# A nanobody against a nucleoside diphosphate kinase regulator

Target, the nucleoside diphosphate kinase regulator of Candidatus Anammoximicrobium sp.: MSSVNEHNILVSSVDYGRLDMLLRDEVASGITPRDRILALRVRLQQAQVMEPSELPDDVITMNSTIRLRDLDSDELEVYSLMYPAFANGFKNCISVLAPLGTAILGHRAGDLIDWTMPSGCLRLKVEDVAYQPERVGEDLT

Starting nanobody (VHH): QVQLQESGGGLVQAGGSLRLSCAASGSISDDDVITWYRQAPGKQREWVATMPTPSLLRYASSVEGRFTLSRDNAKNTVYLQMNSLKPEDTAVYYCNLYRRGVDYWGQGTQVTVSS

The predicted pose of the binder on its target:
């Protein structure tokens, strides 16, 4: 099945390195389903990698907070995109290994995302990147 | 158009506390992102803390555990509670409101921590 989104996503060099390490660790552990690992690997292979200072301030990066609009219901949901270790126990925190997290990584405000799931298709719009660590100058260590 | 005014700065001994206020001229909505920065003389502006949503708070590692963000929507005011202050916290503190691609800045308030 071909990718729903065919244009490159944007990923910082810092996030790319950390996500590559995450994927290597997840393969070694054997816990994460292989289809989730493959899905994120494919997204990263499509990435245009940029220095954090060069990223547009409306790109969904790791630890960003985003507003997604469901185009069918017109409902707005707020999510924070997180590494798996930090996703548990927080309302509206989505792991980058979860299907929605993988789908939104590296998109920009205004992007449309068609997301297929067993209950049907979702048509989502990236309404806004409310918080991006790179935009505020957060230390990325 | 939003105008921001910081207050609550001053001189305090190390180990002391201050509470900074950032008052907005209009309503602060849940879509607004509030950030505090600080700048010591001769240094670059440094990120301190951000409130991306009313329930999500992010802090620089140098201040985590000591500083606390909060907001009072009825007063259109955001607060930075600063405890266990250190001389290295000495700076002008700026409030920033980010609204749909536009940054609004206050004029800053001086915090001086003496040893």
């Amino acid at each position: 099945m071909s990718s729903v989104n065919e244009h490159n996503i944007l990923v910082s060099s810092v996030d790319y390195g950390r996500l590559d390490m995450l994927l290597r660790d997840e393969v070694a552990s054997g816990i994460t389903p292989r289809d989730r690992i493959l899905a994120l690997r494919v997204r990263l292979q499509q990435a245009q990698v940029m220095e954090p200072s060069e990223l547009p301030d409306d790109v969904i990066t790791m630890n960003s907070t985003i507003r997604l609009r469901d185009l069918d219901s017109d409902e707005l949901e707020v999510y924070s995109l997180m590494y798996p270790a930090f996703a548990n126990g927080f309302k509206n925190c989505i792991s980058v290994l979860a299907p929605l997290g993988t789908a939104i990584l590296g998109h920009r405000a205004g992007d449309l995302i068609d997301w297929t799931m067993p209950s049907g298709c979702l048509r989502l719009k990236v309404e806004d990147v409310a918080y991006q660590p790179e935009r505020v100058g957060e230390d990325l260590t | 158009q939003v105008q921001l005014q910081e207050s609550g700065g001053g001189l305090v001994q190390a180990g002391g506390s201050l509470r900074l206020s950032c008052a907005a001229s209009g309503s602060i909505s849940d879509d607004d992102v509030i950030t505090w920065y600080r700048q010591a003389p001769g240094k670059q502006r440094e990120w301190v803390a951000t409130m991306p949503t009313p329930s999500l708070l992010r802090y620089a590692s140098s201040v985590e555990g000591r500083f606390t963000l909060s907001r009072d929507n009825a007063k259109n005011t955001v607060y930075l509670q600063m405890n266990s202050l250190k001389p290295e916290d000495t700076a002008v503190y700026y409030c920033n409101l980010y609204r749909r691609g536009v940054d609004y800045w206050g004029q800053g308030t001086q915090v001086t921590v003496s040893s």

The site spanned target strands bearing T65, R67, A130 and Y131, a helix bearing R135 and V136, and the loop residue E138. The binder's CDR1 and CDR2 met the strands, CDR3 reached R135, and framework residues Y37 and W47 lay against V136.

All structures and binding outcomes here were computed, not measured. Numbering is sequential along each chain rather than by an antibody scheme. Each design was made from the best one so far, called the working design.

## CDR contacts from A130 to E138

The first design combined V33W in CDR1, where valine touched target A130, with Y98E in CDR3, where tyrosine lay against target R135. The pair appeared to impair predicted binding and was dropped. No reliable pose emerged. Tryptophan may have been too bulky, but its effect could not be separated from that of the glutamate.

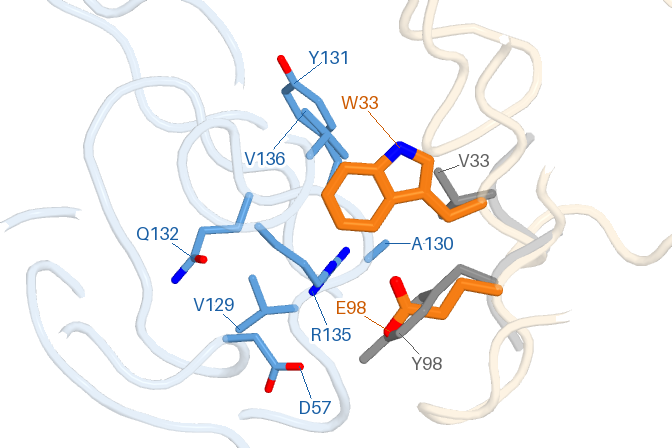
V33W and Y98E overlaid on the earlier pose, with old side chains gray, new ones orange and target residues, including A130 and R135, blue. Throughout, dashed lines are the polar contacts of just the one model drawn; the text follows the consensus of the predictions, so the two can differ.

V33W, again replacing the valine on target A130, was next paired with T53Q in CDR2, where threonine grazed target V78. Carrying both, the binder was predicted to bind worse than the working design. Its placement was uncertain, and the shared tryptophan became a plausible cause of both losses.

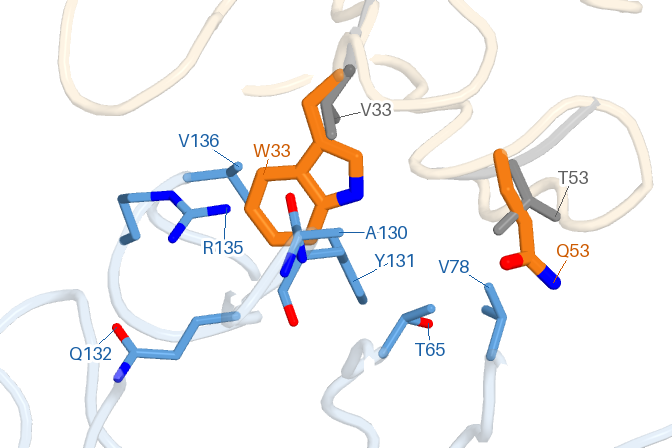
V33W and T53Q overlaid on the earlier pose, near target A130 and V78.

R58I replaced a CDR2 arginine that packed against and hydrogen-bonded to target Y131 and formed a salt bridge with E138. Y98D accompanied it, replacing the tyrosine on target R135. In silico, affinity declined relative to the working design. No dependable pose was found, though isoleucine could have supplied neither of the arginine's polar interactions.

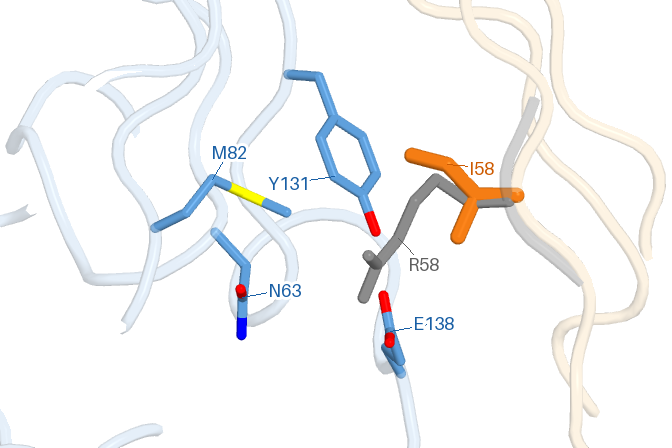
R58I overlaid on the earlier pose, near target Y131 and E138.

## The strand face and neighboring loops

D31E lengthened a CDR1 aspartate that only brushed target R67, and P52I replaced a CDR2 proline resting on target T65 and Y131. The takeaway was that predicted binding improved, and both replacements entered the working design. Binder E31 lay against R67 and made a backbone hydrogen bond with it, while I52 kept the proline's partners. Longer reach at 31 or fuller hydrophobic packing at 52 could explain the gain.

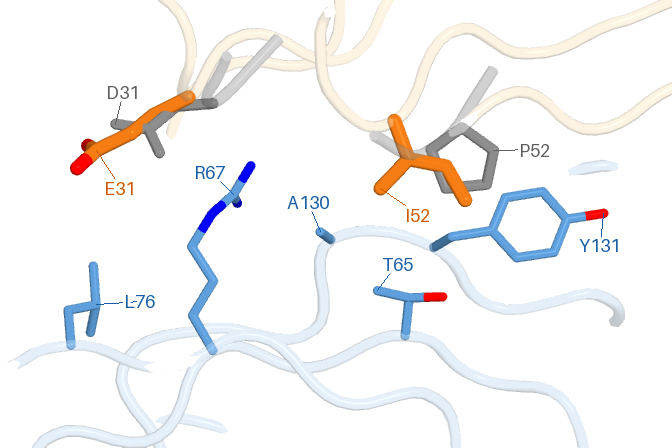
D31E and P52I with target T65, R67 and Y131.

I34M in CDR1 and G101R in CDR3 changed two residues that had no consistent target contact. Against the working design, modelled binding was stronger, and both were kept. Binder M34 still made no lasting contact, whereas R101 packed against target D58 and formed a salt bridge with it. That charge pair was the visible explanation, although methionine could have helped indirectly.

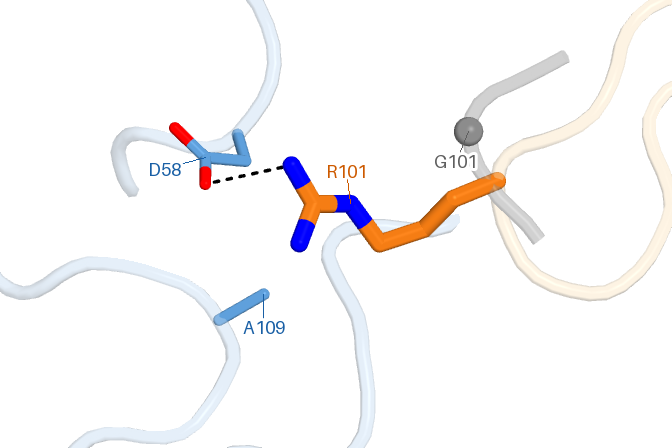
G101R with target D58 and A109.

## Around A130 and D58

V33M replaced the valine on target A130, and R101L the arginine paired with target D58. With these installed, the nanobody was expected to be a far inferior binder. It could not be placed with confidence. Leucine cannot form a salt bridge, and methionine may have fitted poorly beside A130.

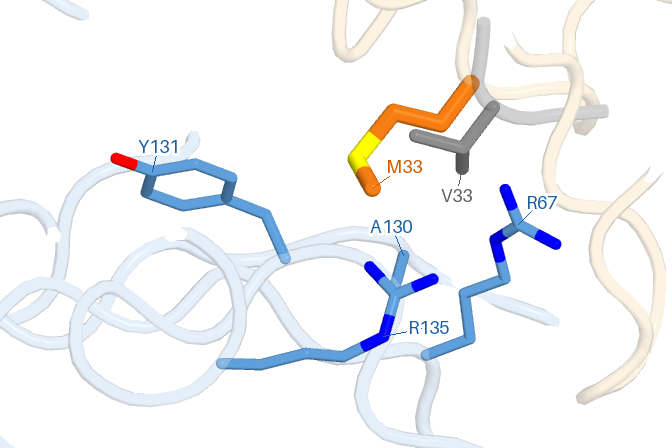
V33M with target R67, A130 and Y131.

V33G and R101K changed the same two residues, the partners of target A130 and D58. These replacements appeared to weaken computed binding. Binder K101 preserved the salt bridge, but G33 lost its hold on the target, suggesting that the missing valine side chain mattered.

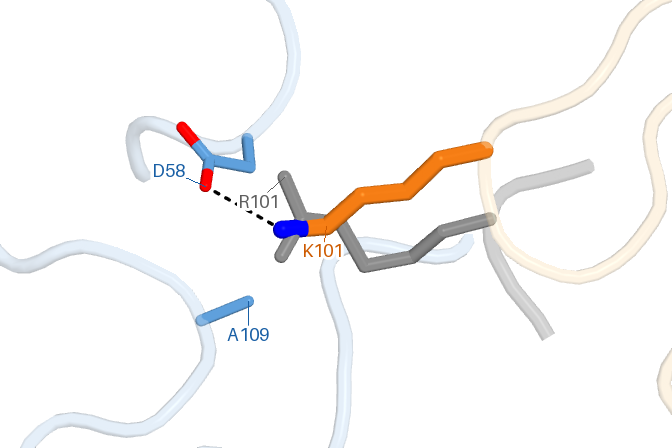
R101K with target D58 and A109.

V33I alone added one carbon to the side chain touching target A130. Carrying it, the binder was predicted to bind far worse than the working design. Isoleucine still touched A130, so the contacts did not explain the drop. The position may demand a very particular size and shape.

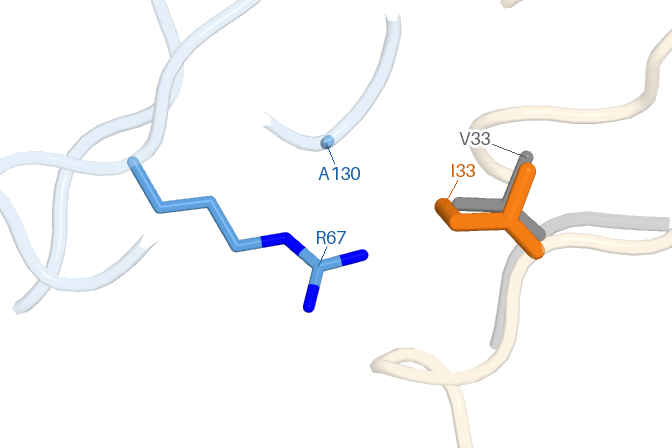
V33I with target R67 and A130.

L56K replaced a CDR2 leucine that skimmed target T65 and S80, while R101K replaced the arginine on target D58. In silico, affinity fell far below that of the working design, and no trustworthy pose emerged. Because K101 had kept the salt bridge earlier, suspicion fell on the new charge at 56, which was never tested alone.

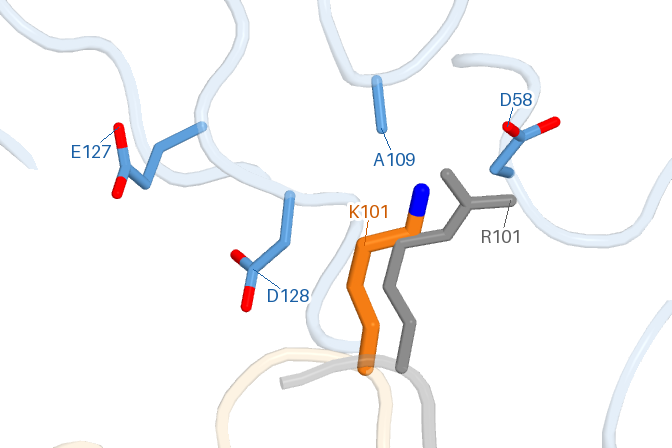
R101K with target D58, A109 and D128.

## Around T65, Y131 and R135

E31D and I52P restored two starting residues, replacing the glutamate with a backbone hydrogen bond to target R67 and the isoleucine on target T65 and Y131. The upshot was that predicted binding deteriorated. Binder D31 formed a salt bridge with R67, P52 kept both partners, and Y98 gained contact with target A130, but binder W47 lost contact with Y131. Poorer packing around that tyrosine may have outweighed the gains.

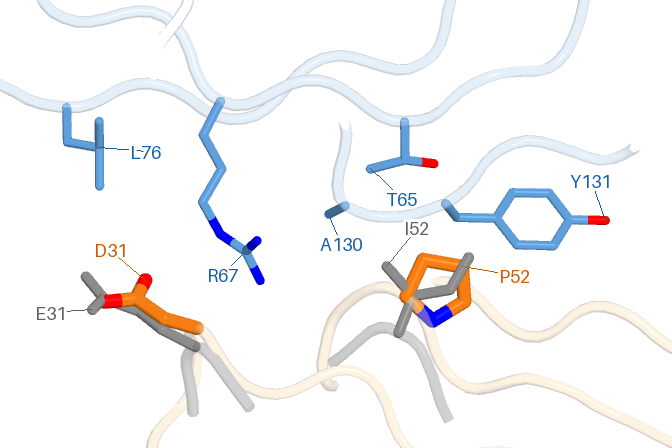
E31D and I52P with target T65, R67 and Y131.

I52N and Y98N put asparagines in place of the isoleucine on target T65 and Y131 and the tyrosine on target R135. Compared with the working design, modelled binding was far weaker. The pose was unresolved, but small polar side chains plausibly offered too little packing surface at either or both positions.

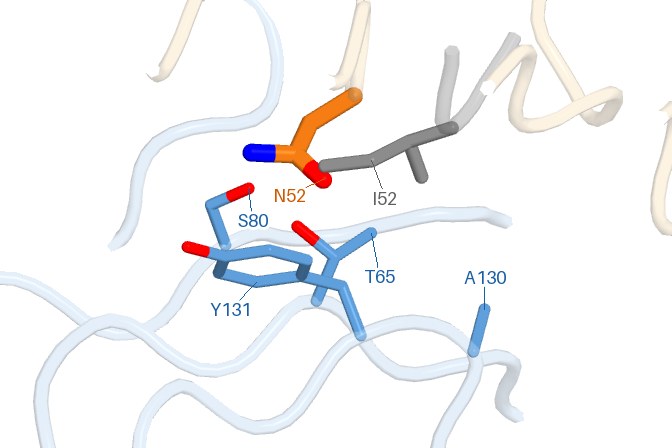
I52N with target T65 and Y131.

I52W alone exchanged the isoleucine on target T65 and Y131 for a large aromatic residue. With it installed, the nanobody was expected to be a much poorer binder. No convincing pose was found. Hydrophobicity alone seemed insufficient here, and the indole ring probably exceeded the available space.

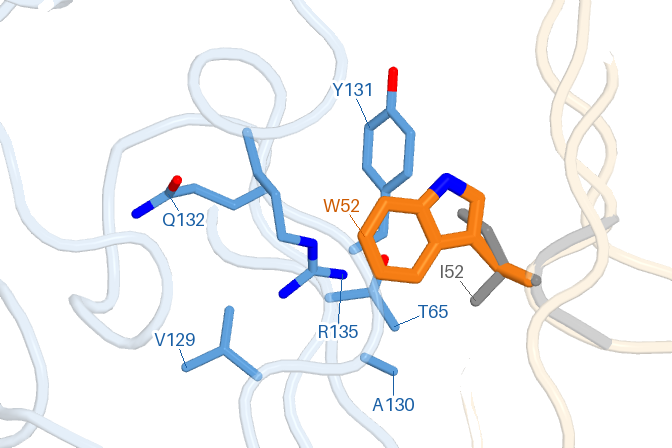
I52W overlaid on the earlier pose, near target T65 and Y131.

Y98R alone replaced the CDR3 tyrosine lying against target R135. It appeared to improve predicted binding and joined the working design. Binder R98 still touched R135 and added a salt bridge with target D57, which presumably outweighed the repulsion between the two arginines. The glutamate, aspartate and asparagine tried here earlier could not have made that bridge.

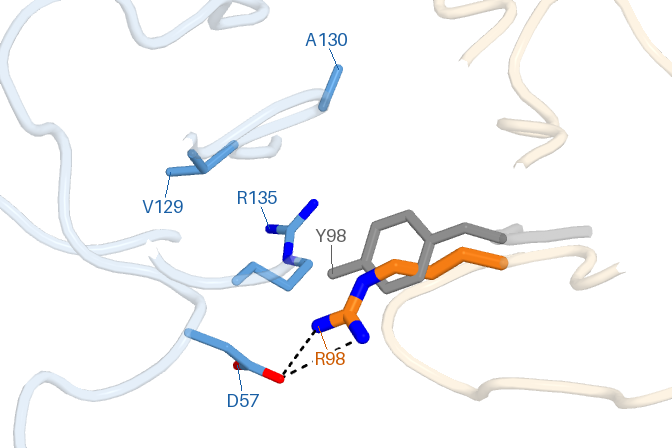
Y98R with target D57 and R135.

## The Y131 patch and its edges

V33E put a charge where valine touched target A130, and R58F replaced the arginine that lay on target Y131 and paired with E138. Carrying both, the binder was predicted to bind far worse than the working design. Its position on the target was uncertain. Burying a carboxylate, losing the salt bridge, or both could have been responsible.

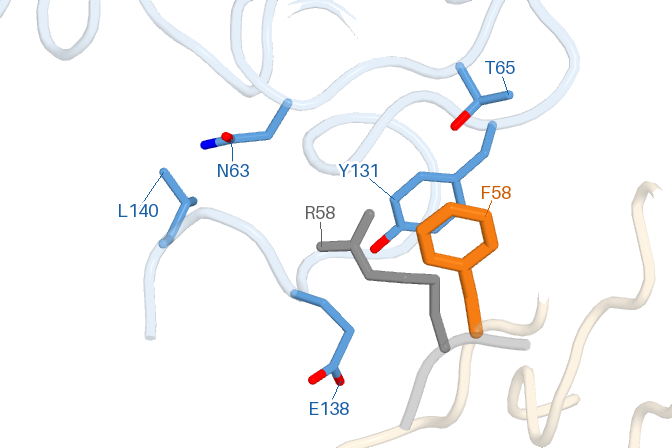
R58F with target Y131 and E138.

I52P replaced the isoleucine on target T65 and Y131, and R101G removed an arginine that by now rested on target A109 instead of D58. In silico, affinity dropped sharply relative to the working design. Binder P52 kept its partners and T53 gained contact with target V78, but G101 made no stable contact and R58 lost its salt bridge with target E138. The disturbance thus seemed to spread beyond the replaced residues.

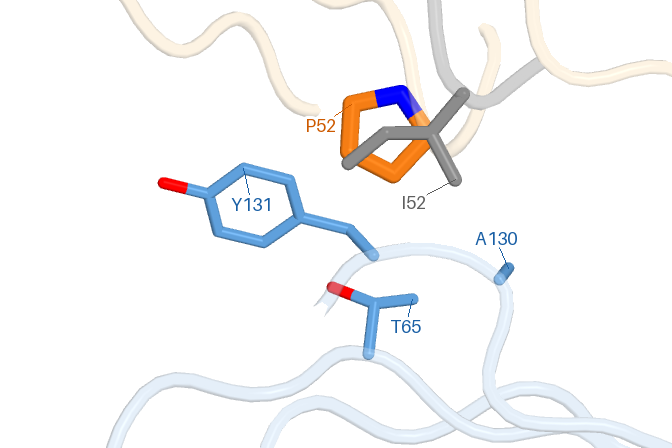
I52P with target T65, A130 and Y131.

V33P and I52D replaced the valine on target A130 and the isoleucine on target T65 and Y131. The takeaway was a large loss of predicted binding. Both new residues kept those partners, and D52 added a hydrogen bond to T65, but the pose shifted and binder W47 left Y131. That bond probably could not repay the cost of placing a charge in a packed patch, and proline may also have strained CDR1.

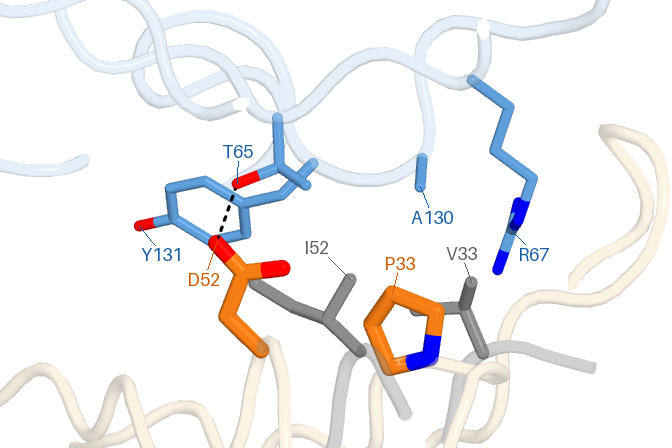
V33P and I52D with target T65, A130 and Y131.

## The whole interface

The best design overall was the one produced by Y98R, carrying D31E, I34M, P52I, Y98R and G101R. It was predicted to bind far better than the starting nanobody, with a confidently modelled interface.

Final sequence: QVQLQESGGGLVQAGGSLRLSCAASGSISDEDVMTWYRQAPGKQREWVATMITPSLLRYASSVEGRFTLSRDNAKNTVYLQMNSLKPEDTAVYYCNLRRRRVDYWGQGTQVTVSS

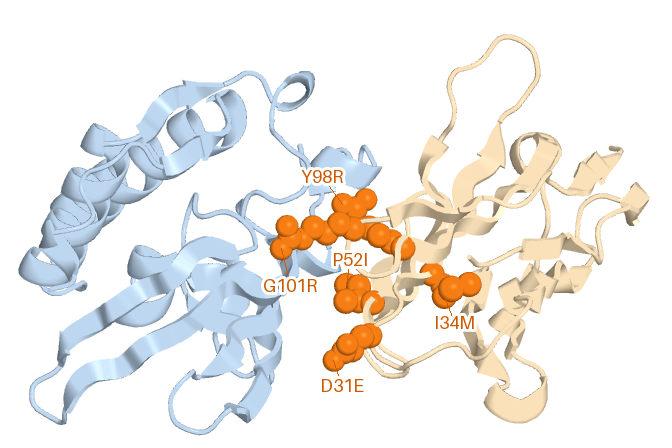
The final complex, with the target pale blue, the binder pale orange and side chains that differ from the start as orange spheres.

The predictions favored a closely packed center, with binder W47, T50, I52 and R58 around target Y131, and binder Y37 and W47 on target V136. Position 52 did best with a medium-sized aliphatic side chain, isoleucine. Position 33 did best with valine against target A130, and every design that changed it fared worse.

Around that center, they favored binder arginines at 58 for target E138, at 98 for target D57, and at 101 near target D58 and A109, although only R98 was tested alone. Binder E31, with its backbone hydrogen bond to target R67, and M34 each arrived with another replacement, so their own contributions remained unknown.

The clearest things to avoid were isoleucine at 33 and tryptophan at 52. On the weaker evidence of paired replacements, the predictions also disfavored small polar residues at 52, acidic residues at 98, lysine at 56, and removal of the positive charge at 58 or 101.